Scientist: What is the target, and where does the binder sit on it?

Colleague: It is a bacterial protein containing a PadR transcription regulator N-terminal domain. The binder, an 86-residue minibinder, lays its strands across a site made mostly of helices and strands. Every structure and every effect on binding here comes from computation, and none is measured.

Scientist: The target sequence is: MKNHRELLKGSTDHLLLSLIEQEPTYGYQLIKEIGKRSGGYFQFKESTLYPALHRLENEGFIEGKWERLPNGQERRYYYLTESGRRVLNEKRNEWLGFSAAVNLVIEPVKVSEGVKF

The starting binder is: PKLEDAIVKVGYVQDGGRNRLLIELRFPELAVVITIVQDQDDPDIVNVYQFDLKKMESKILKVRVPEPQKNVEKVMRKVLEEVDKQ

Each design is made from the best so far, the incumbent, and compared with it. What does the binder mutation L22T do?

Colleague: It is predicted to destabilize the complex greatly. L22, on the binder's second strand, rests against target W66. Threonine is shorter and more polar, so it probably covers that ring poorly, but the variant cannot be placed reliably enough to show its contacts.

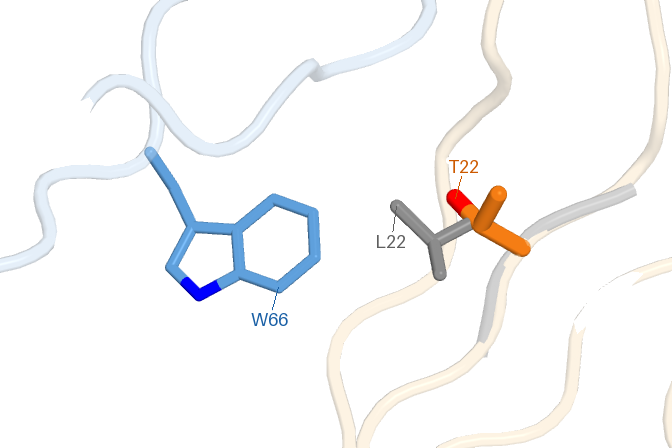
L22T is shown beside target W66, with the old side chain in gray, the new one in orange and the target in blue. Each close-up shows one of several predicted models, with close polar atoms joined by dashes; the text goes by what most predictions agree on, which may be fewer bonds.

Scientist: What about T35A, on the third strand?

Colleague: That is computed to be strongly unfavorable. T35 hydrogen-bonds to target H54, and alanine has no hydroxyl to do so. Losing that bond is a plausible cause, though this variant's binding position is also uncertain. The starting design remains the incumbent.

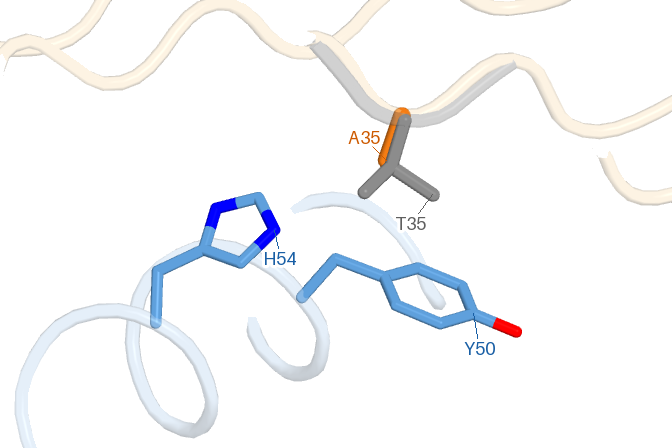
T35A is laid onto the earlier design's pose, with target Y50 and H54.

Scientist: And F51Y, on the fourth strand?

Colleague: It is predicted to stabilize the complex greatly, and this design becomes the incumbent. Phenylalanine lies against target H54, R55 and N58. Tyrosine keeps that packing and adds a hydrogen bond to N58, while binder M56 loses contact with target R55. A ring with a polar tip may suit this polar helical surface.

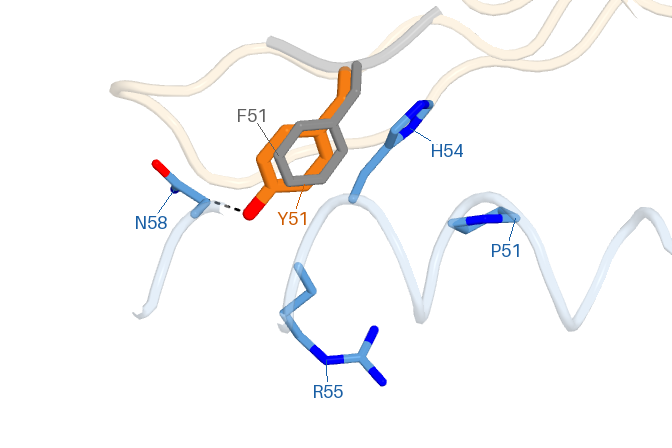
F51Y is shown with target P51, H54, R55 and N58.

Scientist: How do K9R on the first strand and L53K in a loop fare together?

Colleague: The pair is computed to be favorable, and both are carried forward. R9 still lies against target W66 and gains a salt bridge to target E74. K53 retains leucine's packing and backbone hydrogen bond with target N58. Binder Y49 also picks up contact with target P51. This design alone cannot divide the credit between the mutations.

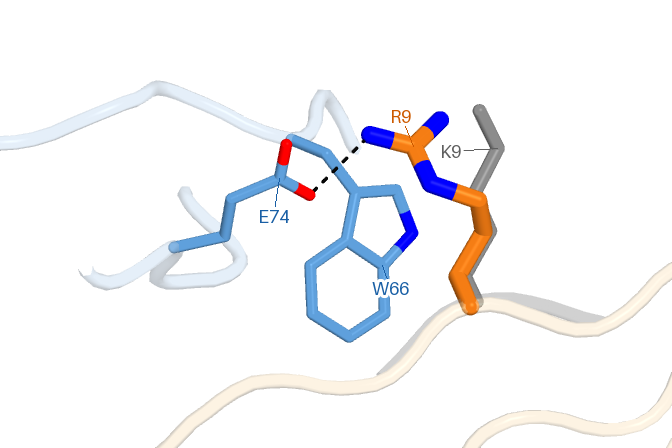
K9R is shown with target W66 and E74.

Scientist: What happens with the loop mutation Q40R?

Colleague: Predicted stability is about the same, so the incumbent stays. Both side chains hydrogen-bond to target Y28 and lean on it. Arginine loses glutamine's contact with target E46, and forms no salt bridge there despite the opposite charges.

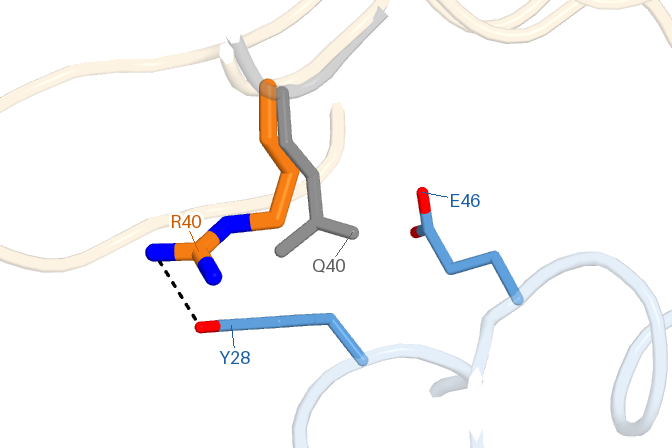
Q40R is shown with target Y28 and E46.

Scientist: Suppose the first strand takes both Y12E and Q14D?

Colleague: The computed effect is neutral, and neither is kept. E12 preserves the backbone pairing with target E74 and adds a hydrogen bond to target Q73. D14 replaces a hydrogen bond to target R75 with a salt bridge, and binder E24 is no longer close to the like-charged target E57. However, binder V13 loses contact with target Y26, and binder D15 loses its hydrogen bond to target Y28. The gains and losses may cancel.

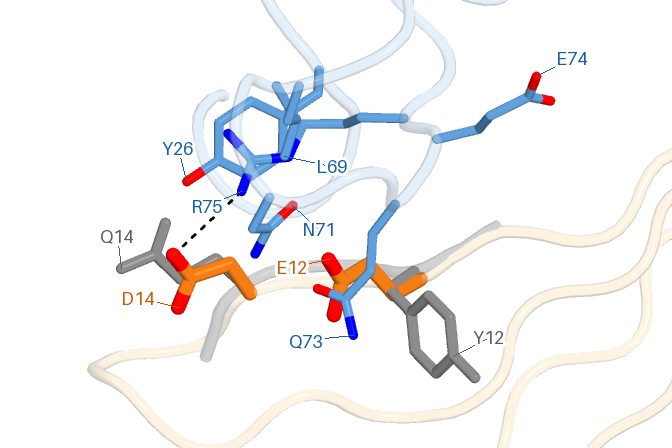
Y12E and Q14D are shown with target Y26, L69, N71, Q73, E74 and R75.

Scientist: What about V32I with M56N?

Colleague: They are predicted to leave stability essentially unchanged, so the incumbent holds. Position 32, on the third strand, has no lasting contact with the target as either residue. On the fifth strand, M56 only grazes target N58 and E59, and N56 grazes R55 and E59. Both positions seem peripheral.

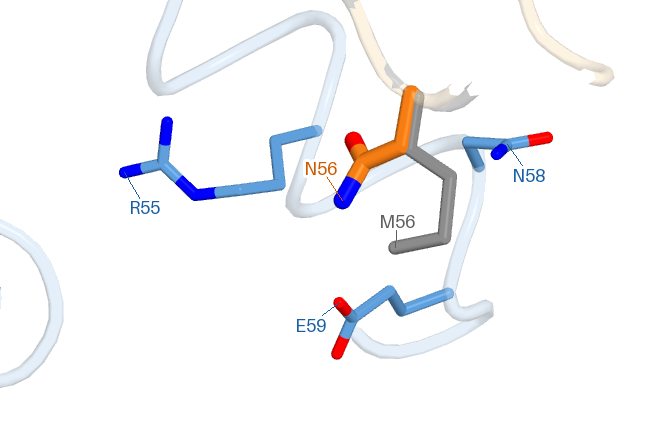
M56N is shown with target R55, N58 and E59.

Scientist: And Q14D combined with Q40R?

Colleague: That combination is computed to be neutral and is set aside. Here D14 merely rests against target Y26, without glutamine's hydrogen bonds to Y26 and R75. R40 keeps target Y28 but loses E46. Also gone are binder D15's hydrogen bond to Y28 and the contacts of binder V13 and Y49 with target Y26 and P51, respectively. The contacts do not explain why these losses cost so little.

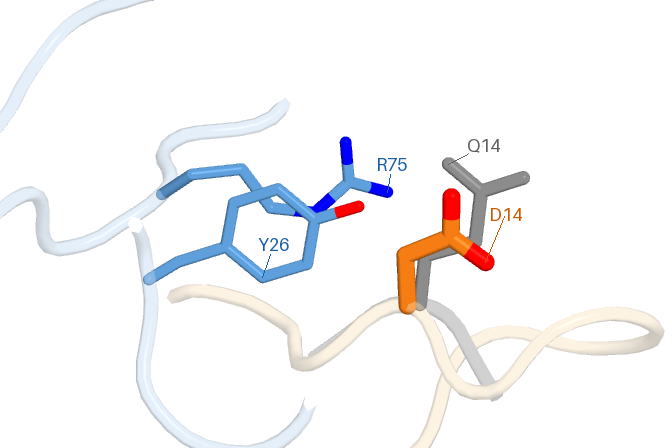
Q14D is shown with target Y26 and R75.

Scientist: What if R9K and Y51F restore those starting residues?

Colleague: Predicted stability hardly moves, and the incumbent stays. The salt bridge to target E74 and position 51's hydrogen bond to target N58 disappear, as does binder Y49's contact with target P51. Meanwhile binder M56 settles against target R55 and N58. This design differs from the start only by L53K, which suggests that K53 can sustain the improvement by itself.

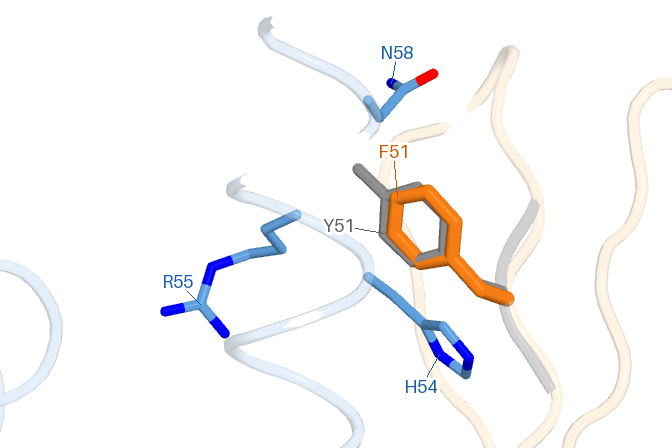
Y51F is shown with target H54, R55 and N58.

Scientist: And Y51F alone?

Colleague: It too is computed to be neutral, so Y51 stays. The ring keeps its packing but loses the hydrogen bond to target N58, and binder M56 again meets R55 and N58, perhaps compensating. Tyrosine's large earlier advantage thus appears to depend on the surrounding sequence: with K53 present, the hydroxyl matters little.

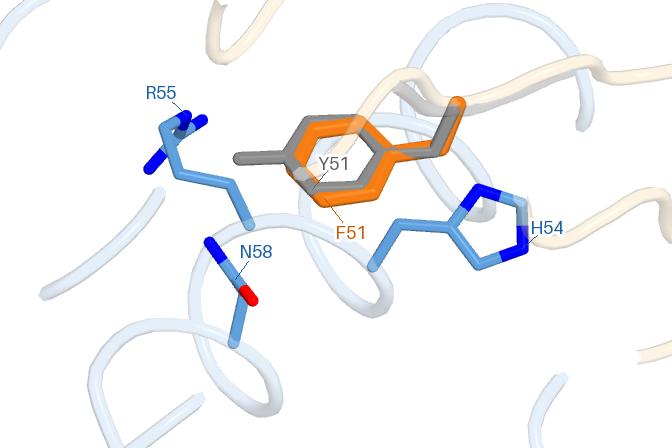
Y51F is shown beside target H54, R55 and N58.

Scientist: What does Y12E do by itself?

Colleague: It makes no appreciable predicted difference and is not kept. Glutamate maintains the packing on target Q73 and the backbone bond to E74, and adds a salt bridge to R75. Binder V13 and L22 lose contact with target Y26 and Y50, respectively. Backbone pairing needs no particular side chain, which may explain the tolerance.

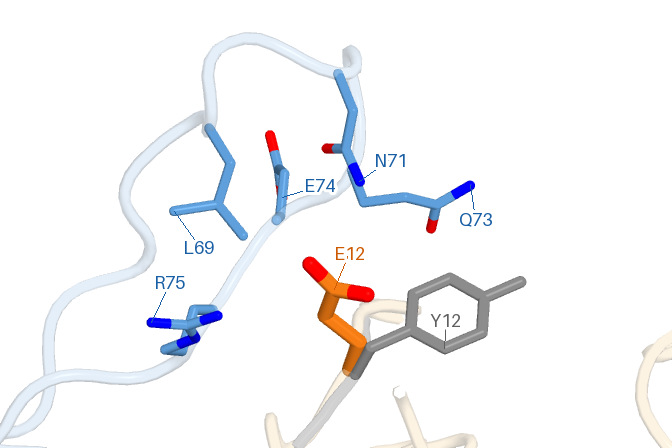
Y12E is shown with target L69, N71, Q73, E74 and R75.

Scientist: And Q14D by itself?

Colleague: The complex is predicted to be about as stable as the incumbent's, so Q14 stays. Aspartate keeps the backbone hydrogen bond to target Y26 and forms a salt bridge with R75. As in the other designs carrying Q14D, neighboring binder D15 loses its hydrogen bond to target Y28, possibly offsetting the new charge pair.

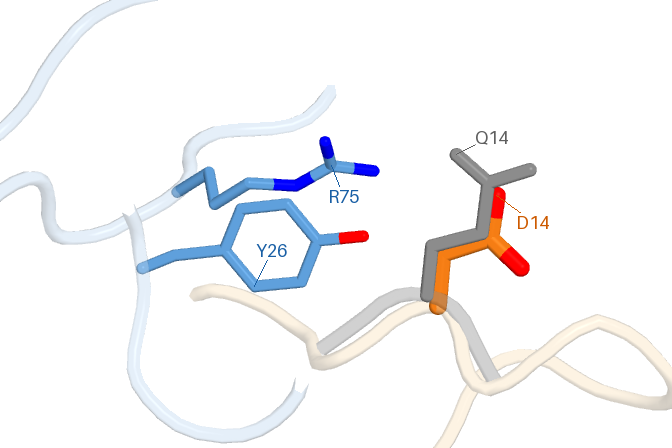
Q14D is shown beside target Y26 and R75.

Scientist: How about Q14A with the loop mutation G16S?

Colleague: Together they are computed to be neutral, leaving the incumbent in place. Alanine gives up the hydrogen bonds to target Y26 and R75, and only brushes those residues and Y28. Position 16 makes no persistent contact before or after. Q14's bonds therefore look dispensable.

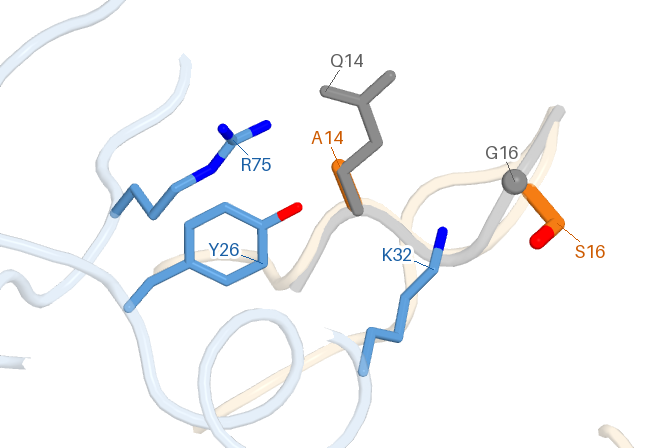
Q14A and G16S are shown with target Y26, K32 and R75.

Scientist: What does L22F do?

Colleague: It is predicted neither to stabilize nor to destabilize the complex appreciably, and leucine stays. In the incumbent, L22 touches target Y50 and W66. Phenylalanine keeps both and also reaches R76. Taken with L22T, this suggests that the position needs a sizable hydrophobic side chain, with no reward for bulk beyond leucine.

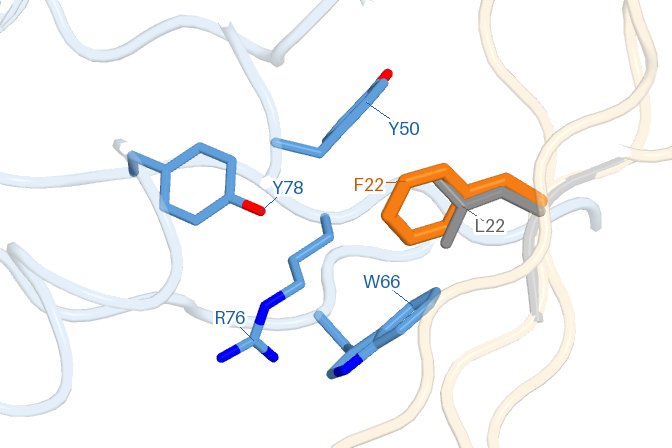
L22F is shown with target Y50, W66, R76 and Y78.

Scientist: What about the reversion K53L?

Colleague: That is computed to be unfavorable, so lysine stays. Either residue lies against target N58 and makes a backbone hydrogen bond to it. Binder Y49 loses contact with target P51, but that also happens in neutral designs. The result isolates a benefit from K53 that the contacts do not explain.

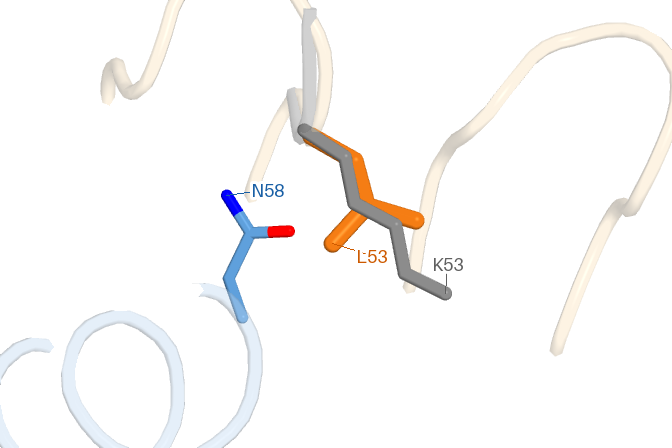
K53L is shown with target N58.

Scientist: And R20K, on the second strand?

Colleague: It is predicted to destabilize the complex, and the incumbent holds. Lysine still forms the salt bridge with target E46, but packing is lost elsewhere: binder V13 with target Y28, binder L22 with target Y50, and binder E24 with target R76. Arginine's longer reach and broad charged group may help seat the sheet in a way that charge alone does not.

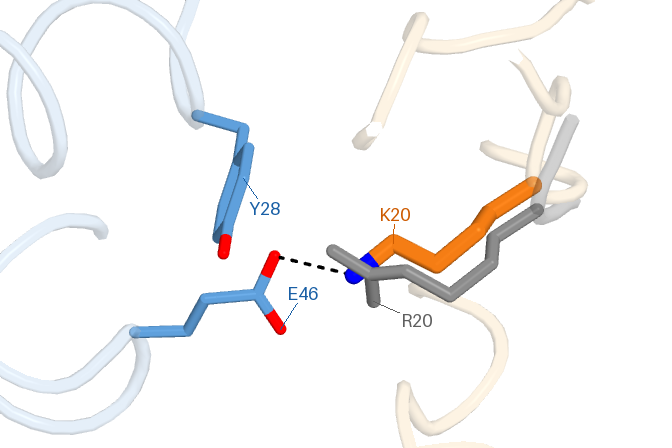
R20K is shown with target Y28 and E46.

Scientist: What happens when R20K comes with Y51I?

Colleague: The pair is computed to be strongly unfavorable and is not kept. In the incumbent, these positions engage target E46, H54, R55 and N58, but the variant has no dependable placement to compare. It fares worse than R20K alone, hinting that branched isoleucine replaces a flat ring poorly, although no design tests Y51I separately.

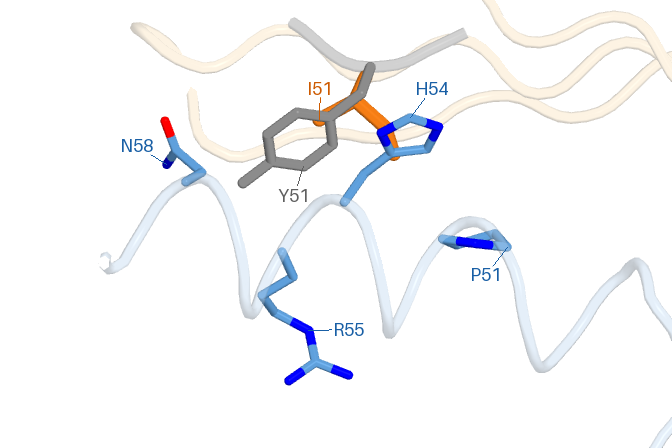
Y51I is shown with target P51, H54, R55 and N58.

Scientist: Which design is best overall?

Colleague: The one carrying K9R, F51Y and L53K. It is predicted to form a far more stable complex than the start, with a confidently modelled interface. Its sequence is: PKLEDAIVRVGYVQDGGRNRLLIELRFPELAVVITIVQDQDDPDIVNVYQYDKKKMESKILKVRVPEPQKNVEKVMRKVLEEVDKQ

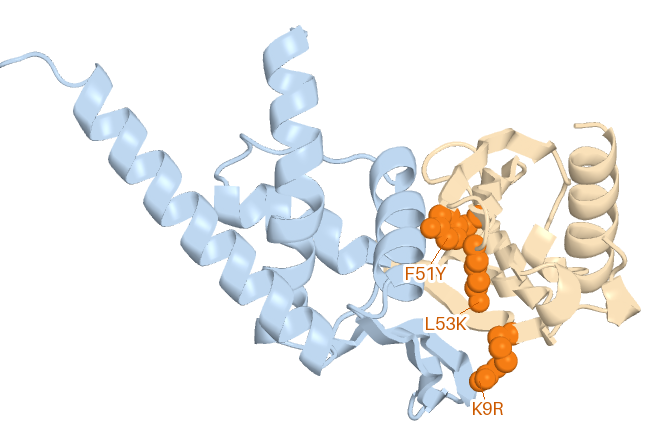
The whole final complex is shown with the target in pale blue, the binder in pale orange and the side chains changed by K9R, F51Y and L53K as orange spheres.

Scientist: So what does this target want from a binder?

Colleague: The predictions favor a sheet with leucine or phenylalanine at binder position 22 against target Y50 and W66, threonine at 35 to bond with target H54, and arginine at 20 opposite target E46. Near target H54, R55 and N58, they favor an aromatic ring at binder position 51 and lysine at 53. With that lysine present, tyrosine or phenylalanine serves at 51, and arginine at 9 appears optional.

Binder positions 12, 14, 16, 32, 40 and 56 tolerate the mutations tried, and added salt bridges to target R75 bring no net predicted gain. The changes to avoid, by these predictions, are small polar threonine at 22, alanine at 35, leucine at 53, and lysine at 20, especially alongside isoleucine at 51.